The surface this antibody covers on its target, a DUF1499 domain-containing protein from Maioricimonas rarisocia, is formed by two helices and the loops and strands beside them.

Target sequence: MVLVAVVAVAATTVASWRRPQLGAVEGRLRPCPDSPNCVSSFEDRPSHRTEPFEVHGDPKTAVSRLVRQIDAMPGTNVVEVTDDYAHIEFVTPVLRYVDDVELLHDGASEQIHVRSASRVGRSDLGANRRRVEIIRSQWKESLEAAAVD

Starting antibody variable domains: VH: DVQLQESGPSLVKPSQTLSLTCSVTGDSISNRFWSWIRKFPGNRLEYMGYVLYDGSTDYNPSLKSRISITRDTSKNQYYLDLNSVTTEDTATYYCANDRDKYWGQGTLVTVSA VL: DIVLTQSPATLSVTPGNSVSLSCRASQSVHLLLHWYQQKSHESPRLLIKAASYLESGIPSRFSGSGSGTDFTLSINSVETEDFGMYFCQQSLLNIYTFGGGTKLEIK

Co-folded model of the target and the binder:
Amino acid sequence: MVLVAVVAVAATTVASWRRPQLGAVEGRLRPCPDSPNCVSSFEDRPSHRTEPFEVHGDPKTAVSRLVRQIDAMPGTNVVEVTDDYAHIEFVTPVLRYVDDVELLHDGASEQIHVRSASRVGRSDLGANRRRVEIIRSQWKESLEAAAVD
Amino acid sequence: DVQLQESGPSLVKPSQTLSLTCSVTGDSISNRFWSWIRKFPGNRLEYMGYVLYDGSTDYNPSLKSRISITRDTSKNQYYLDLNSVTTEDTATYYCANDRDKYWGQGTLVTVSA
Amino acid sequence: DIVLTQSPATLSVTPGNSVSLSCRASQSVHLLLHWYQQKSHESPRLLIKAASYLESGIPSRFSGSGSGTDFTLSINSVETEDFGMYFCQQSLLNIYTFGGGTKLEIK
């Protein structure tokens, strides 16, 4: 039983290393699967819903500035950054699972949409939602500190 | 393995422009943000500014409009220009990606008449 | 502007003993506090990222703790190669700031 569990965890971890094809489709991020290991600001389902981030300063550089702040968090790897889209991988510290964070700036609004999702498995024990809320808290605090200056 | 190296003059006269080059090998400069950091004789470190993935920049307000950071992706280099220097700008200048362990060796620039 | 205050300014220690260095921020930086070492005639070296995450290649005798405004770098059983300057840095704001440093020297 212990050996079977160890082998299953190792196989799941290795499977998470394969990078999926992600990106914006028609100005939106992909919907979450039914599994509870994905949150998105485009989701209406409460179990998958999160809120977009506020845009600070110049909208044309907002995604890049948010990526720079996210890149200071541990276990990050920036995969792609464009004017309005970014993809960052997060590697968990012990099991080395890879999760994906996508950002999409809506050019007409003052918001950056987000999707945070595990590649494999079913439950993330709330990891993706917690990650988004940590990022939100840091981003909001940096805006408030800059405004006081 | 990413490596950075600063180059430029070691002596600059007051009121002139200090210009430094950082040459990057081992990765494209478009894949990371890059910074200039200086260390004053009293061991005080100052973050001068950075260039982002898209080429946009942000600067330390204490340097006002004296600072310019630019890059040339075809040469894999980025640059520091600091205008109107005074003796208070004497420092060791580093180029870096300070999120990672990639720092140049540092170059001492003395501002003296 | 976020001010980082490091204490003590100088810490004298006999090799083999353990030490703790303090960094206090003027406002919360969450976990966005990093520790650097700089030895004489060398560039700064990142030791600890995001308060407590030890960088690859850094000895396990280094550890970091704290969040918000109060942060600690600990060195268990100081070795002779550990002497030098230690700086904390915040990355919450776009323009980072450094602490004034702690000099670790042989007693």

All structures and binding changes here are computational predictions, with no measurement to confirm them. H: and L: mark the antibody's heavy and light chains, and unprefixed residues belong to the target. Numbering is sequential along each chain, following no antibody scheme. Each mutant is built on the current lead, initially the starting design, and its substitutions are kept only if it takes over that role.

H:Tyr50, in CDR-H2, rests against Arg68 on one of the target's helices. Following H:Y50R, how does the binder compare with the current lead? It is predicted to bind far worse. No reliable bound arrangement emerges. The likely trouble is that a ring suited to lying against arginine gives way to a repelling positive charge.

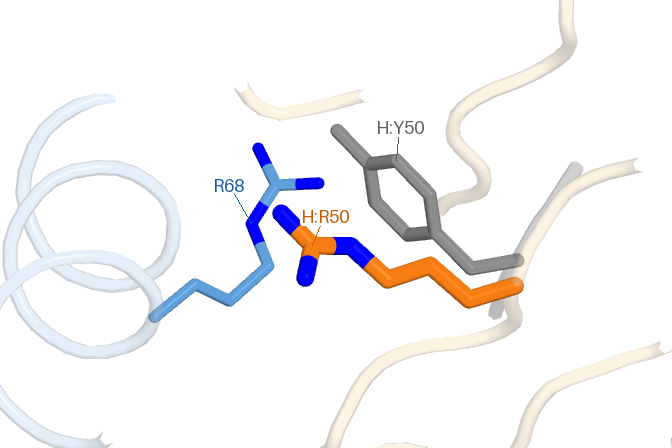
H:Y50R beside Arg68, with the old side chain in gray, the new one in orange and target residues in blue. Each close-up shows one of several predicted models, with close polar atoms joined by dashes; a bond that most other predictions lack is treated as absent in the text.

Assuming H:Y50F were built, removing only the hydroxyl from that ring beside Arg68, would it beat the current lead? Probably not; the two are predicted to be about even. Phenylalanine still lies against Arg68, and L:Leu93 picks up Ser142. The ring appears to matter here, while the hydroxyl seems dispensable.

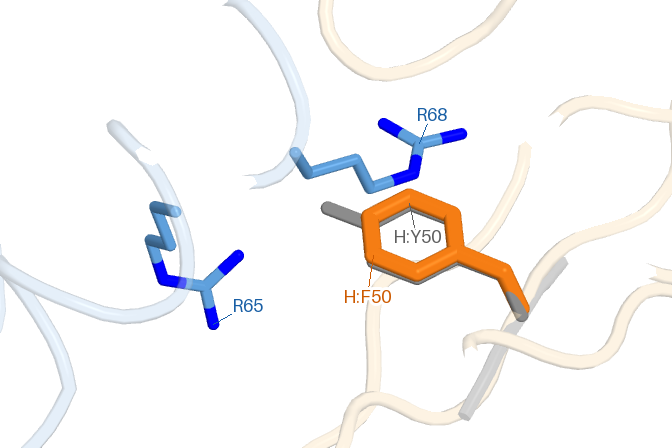
H:Y50F with Arg65 and Arg68.

H:Leu52 in CDR-H2 touches Ser64 and Arg68, while H:Arg99 in CDR-H3 touches Asp71 and Ala72. So if I introduce H:L52R + H:R99K, does binding go down? No, it is predicted to go up, and this mutant becomes the current lead. H:Arg52 reaches Thr61, though near the like-charged Arg65. H:Lys99 forms a salt bridge with Asp71 and hydrogen bonds with Thr76, and the light chain adds contacts with Gln69, Ser142 and Ala145. The lysine's polar pairing looks helpful, but neither substitution can be credited alone.

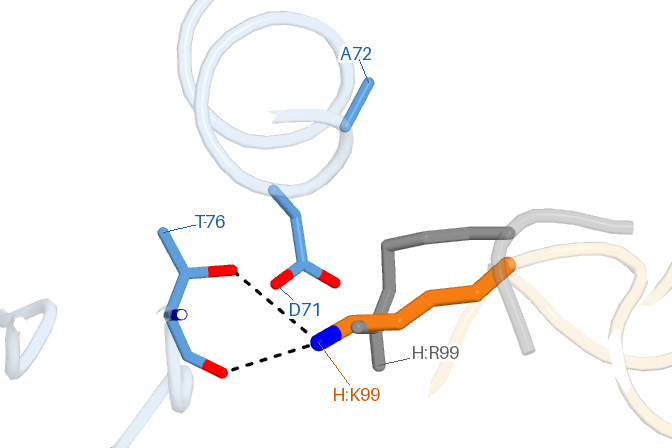
H:R99K with Asp71, Ala72 and Thr76.

L:His30, in CDR-L1, lies against Ser137, Gln138 and Glu141 on the other helix. Following L:H30G, how does the binder compare with the current lead? Predicted binding is comparable, so histidine stays. Glycine hydrogen bonds to Glu141 through its backbone, which may offset the missing side chain.

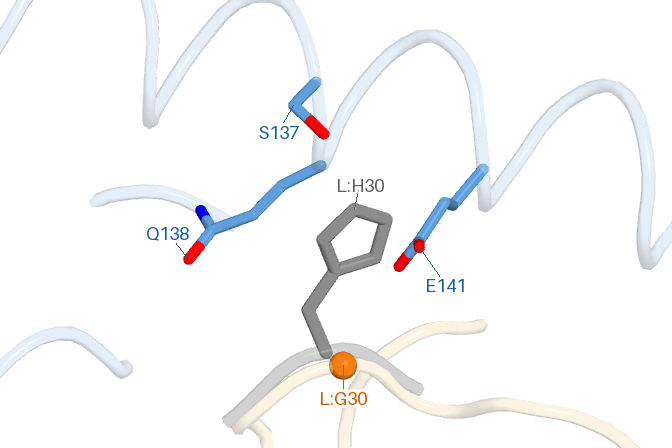
L:H30G with Ser137, Gln138 and Glu141.

In CDR-H2, H:Tyr50 meets Arg68 and H:Tyr53 covers the strand residues Val78 and Val81. Assuming H:Y50S + H:Y53E were built, would it beat the current lead? Probably not; it is predicted to fall far short. The model finds no dependable way to seat it. Serine removes the ring beside Arg68, and glutamate brings charge to a nonpolar patch; either or both could be responsible.

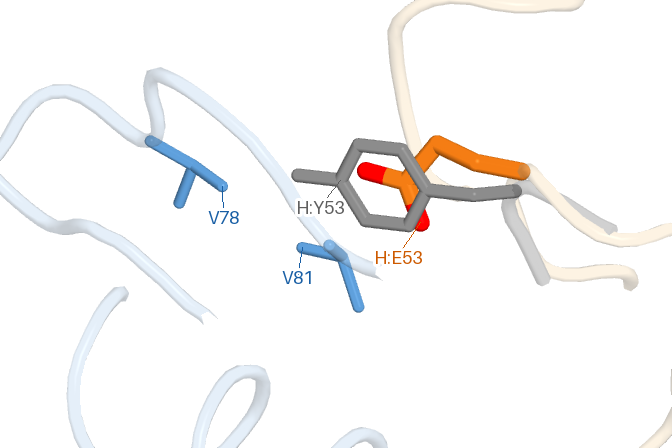
H:Y53E with Val78 and Val81, the mutant laid onto the earlier design's pose.

L:Leu32, in CDR-L1, bridges the helices by touching Gln69, Ala72 and Gln138. So if I introduce L:L32N, does binding go down? Yes, it drops steeply in the prediction. Asparagine only grazes Gln138, and neighboring L:His30 and L:Leu92 also lose contacts on that helix. Leucine's shape and nonpolar surface probably fill this space and steady the residues around it.

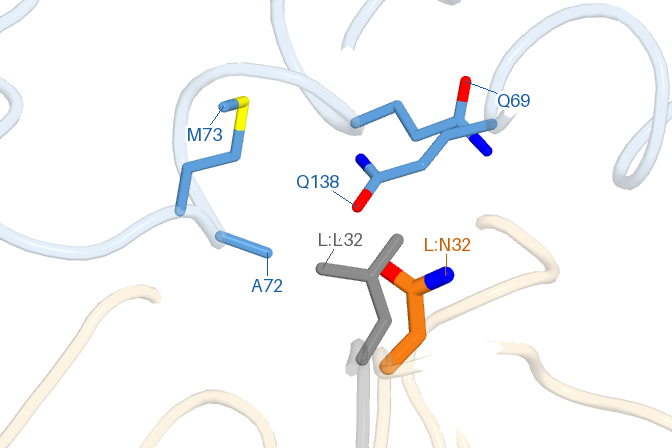
L:L32N with Gln69, Ala72, Met73 and Gln138.

L:Leu93, in CDR-L3, sits against Ser142 and Ala145. Following L:L93F, how does the binder compare with the current lead? It is expected to bind much worse. Phenylalanine keeps only Ala145, while L:Gln27 loses that residue and L:Asp1 loses its backbone hydrogen bond to Asp149. The larger, rigid ring may push this edge of the antibody away from the helix.

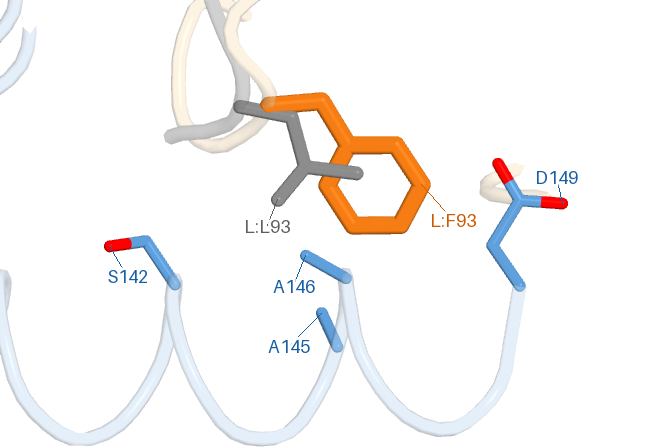
L:L93F with Ser142, Ala145, Ala146 and Asp149.

L:Tyr96, also in CDR-L3, is another ring touching Arg68. Assuming L:Y96R were built, would it beat the current lead? Probably not; its predicted binding is far weaker. The complex cannot be modelled with confidence. As at H:Tyr50, trading an aromatic partner of Arg68 for a positive charge plausibly disrupts the middle of the interface.

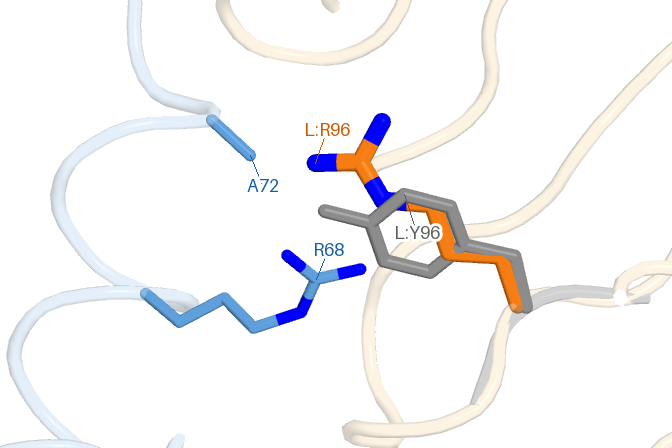
L:Y96R with Arg68 and Ala72, the mutant laid onto the earlier design's pose.

H:Asp98 in CDR-H3 sits near the like-charged Asp71, and L:Leu32 touches Gln69, Ala72 and Gln138. So if I introduce H:D98L + L:L32V, does binding go down? Yes, a large drop is predicted. No trustworthy bound structure results, despite the removal of a possible repulsion. Valine may be too short to span the helices, or the aspartate may support its own loop; this pair cannot distinguish those explanations.

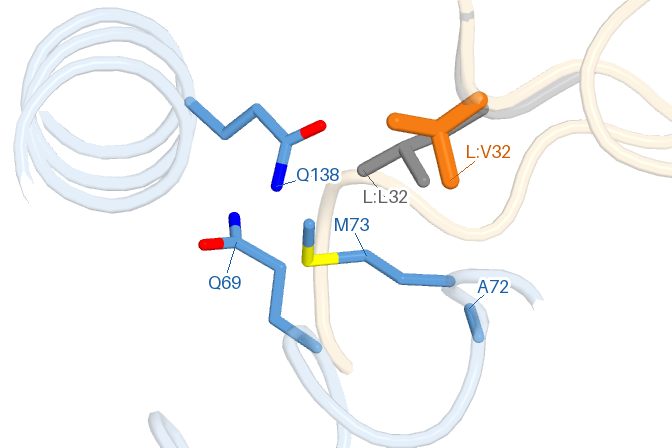
L:L32V with Gln69, Ala72, Met73 and Gln138, the mutant laid onto the earlier design's pose.

H:Arg52 touches Thr61 and lies close to Arg65. Following H:R52K, how does the binder compare with the current lead? It is predicted to bind far worse. Lysine gives up Thr61 and hydrogen bonds to Ser64 instead. Arginine's reach or flat tip may matter more than its charge, but the contacts do not explain so large a loss.

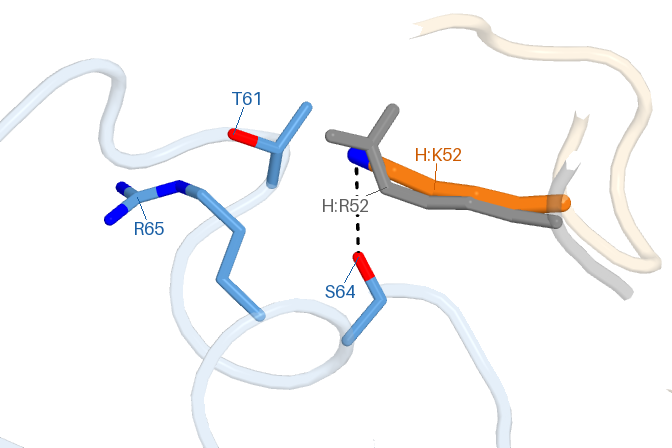
H:R52K with Thr61, Ser64 and Arg65.

H:Tyr50 still rests against Arg68, now with H:Arg52 and H:Lys99 in the design. Assuming H:Y50R were built on this background, would it beat the current lead? Probably not; it is predicted to fall well short. Again no credible binding arrangement appears, suggesting that the preference for a ring over a positive charge holds in both backgrounds.

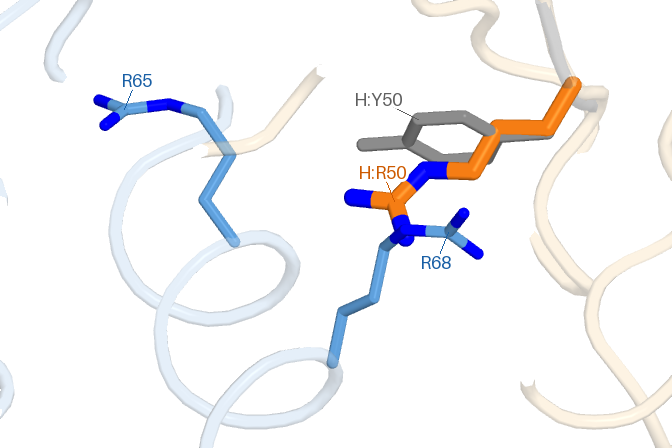
H:Y50R with Arg65 and Arg68, the mutant laid onto the earlier design's pose.

H:Lys99 makes a salt bridge with Asp71 and hydrogen bonds to the side chain and backbone of Thr76. So if I introduce H:K99N, does binding go down? No, predicted binding rises, making this mutant the current lead. Asparagine lets go of Thr76 and hydrogen bonds to Asp71. Elsewhere, H:Phe33 gains Ser64, H:Tyr53 bonds to the backbone of Thr82, and L:Ala50 gains Met73. The salt bridge is evidently unnecessary in the model, and a shorter polar side chain may let the surrounding loops settle closer.

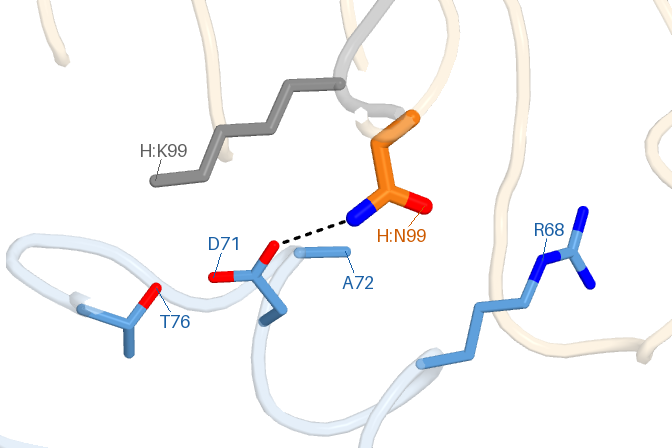
H:K99N with Arg68, Asp71, Ala72 and Thr76.

H:Tyr53 now touches Ser64, Val81 and Thr82, with a hydrogen bond to the Thr82 backbone. Following H:Y53R, how does the binder compare with the current lead? It is expected to bind comparably, and tyrosine is retained. Arginine lies along Val81 and bonds to its backbone, while H:Arg52 loses a hydrogen bond it makes to Ser64 in the current lead. A long side chain with a hydrogen bond donor can apparently stand in for the ring here.

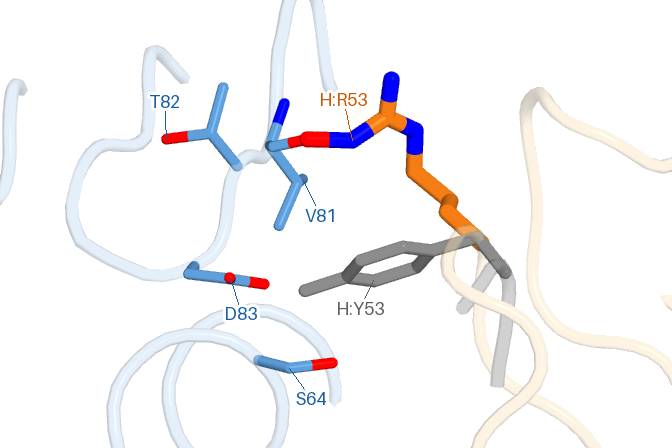
H:Y53R with Ser64, Val81, Thr82 and Asp83.

L:Ala50, in CDR-L2, meets the loop residues Met73 and Pro74. Assuming L:A50V were built, would it beat the current lead? Probably not; the prediction puts it far behind. Valine touches the same residues, and L:His30 gains a hydrogen bond to Ser137. However, L:Leu32 loses Met73, L:His34 loses Ala72, and L:Tyr96 loses its hydrogen bond to Arg68. The extra bulk probably acts as a wedge in a tight spot.

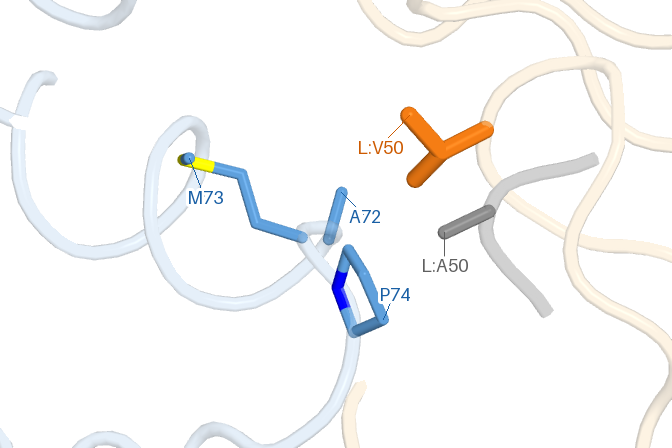
L:A50V with Ala72, Met73 and Pro74.

In the current lead, L:Tyr96 both touches Arg68 and hydrogen bonds to it. So if I introduce L:Y96W, does binding go down? No, it is predicted to hold steady, and tyrosine stays. Tryptophan keeps the contact without the hydrogen bond. Given the arginine result at this position, an aromatic face seems to be the important feature.

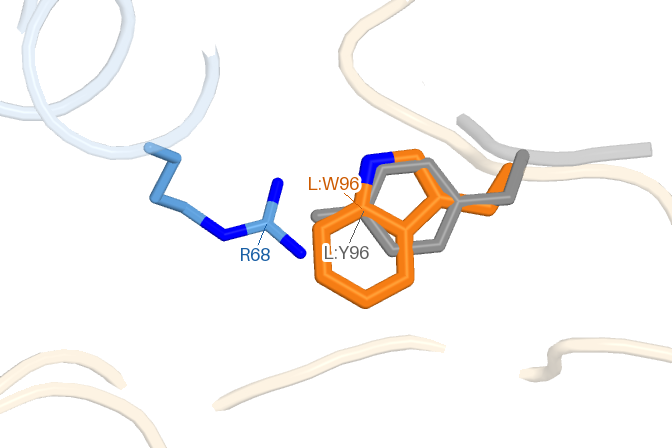
L:Y96W with Arg68.

H:Asp54, in CDR-H2, sits close to the similarly negative Asp83. Following H:D54T, how does the binder compare with the current lead? It is predicted to bind better, and it becomes the current lead. Threonine touches Thr82. H:Phe33 and H:Tyr53 shift from Ser64 to Val67 and Val78 respectively, H:Arg52 gives up its Ser64 bond, and H:Asn99 adds a hydrogen bond to the Asp71 backbone. Relieving the charge repulsion probably lets the loop fit more comfortably against the target.

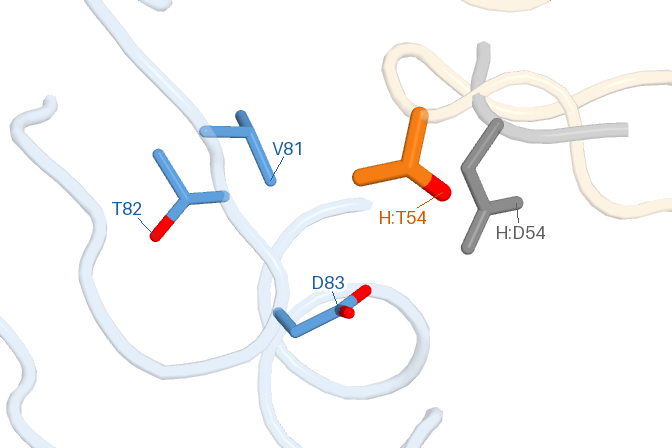
H:D54T with Val81, Thr82 and Asp83.

L:Lys49, a framework residue, touches Ala72 and hydrogen bonds to the backbones of Asp71 and Met73. Assuming L:K49P were built, would it beat the current lead? Probably not; it is predicted to fall short. Proline makes no consistent contact with the target. It lacks lysine's reach and its amino group, which likely suits the backbone carbonyls exposed where the helix ends.

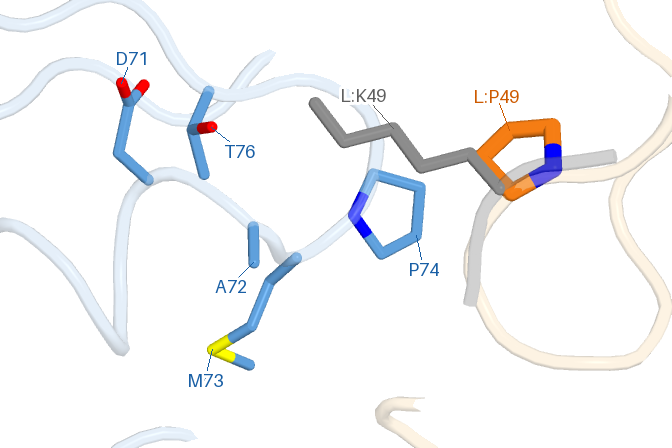
L:K49P with Asp71, Ala72, Met73, Pro74 and Thr76.

The best design overall carries H:L52R + H:D54T + H:R99N, with the light chain unchanged. It is predicted to bind far better than the starting design, and its interface is modelled with confidence.

Final sequences: VH: DVQLQESGPSLVKPSQTLSLTCSVTGDSISNRFWSWIRKFPGNRLEYMGYVRYTGSTDYNPSLKSRISITRDTSKNQYYLDLNSVTTEDTATYYCANDNDKYWGQGTLVTVSA VL: DIVLTQSPATLSVTPGNSVSLSCRASQSVHLLLHWYQQKSHESPRLLIKAASYLESGIPSRFSGSGSGTDFTLSINSVETEDFGMYFCQQSLLNIYTFGGGTKLEIK

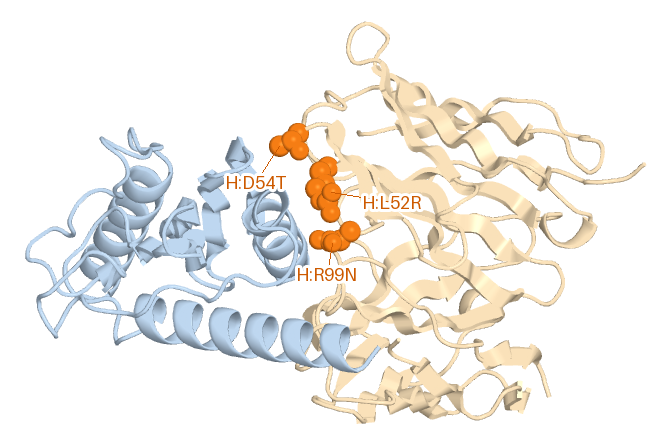
The whole final complex, with the target in pale blue, the binder in pale orange and side chains that differ from the start as orange spheres.

What, then, does this target want from a binder? The predictions favor aromatic side chains around Arg68, a central residue also held by H:Phe33, H:Tyr47 and L:Asn94. Tyrosine or phenylalanine serves at H:50, and tyrosine or tryptophan at L:96, while arginine should be avoided at both.

On the light chain, the predictions favor close fit: leucine at L:32 between the helices, leucine at L:93 against Ser142 and Ala145, and a small alanine at L:50 beside Pro74. Lysine at L:49 supplies hydrogen bonds to the target's backbone. Avoid asparagine at L:32, added bulk at L:50 or L:93, and proline at L:49.

On the heavy chain, the predictions favor neutral polar residues near the target's aspartates, with asparagine at H:99 bonding to Asp71 and threonine at H:54 replacing a negative charge near Asp83. At H:52, beside Thr61, they strongly prefer arginine to lysine. There is more freedom at H:53, where tyrosine or arginine can cover Val81, and at L:30, where even glycine is tolerated.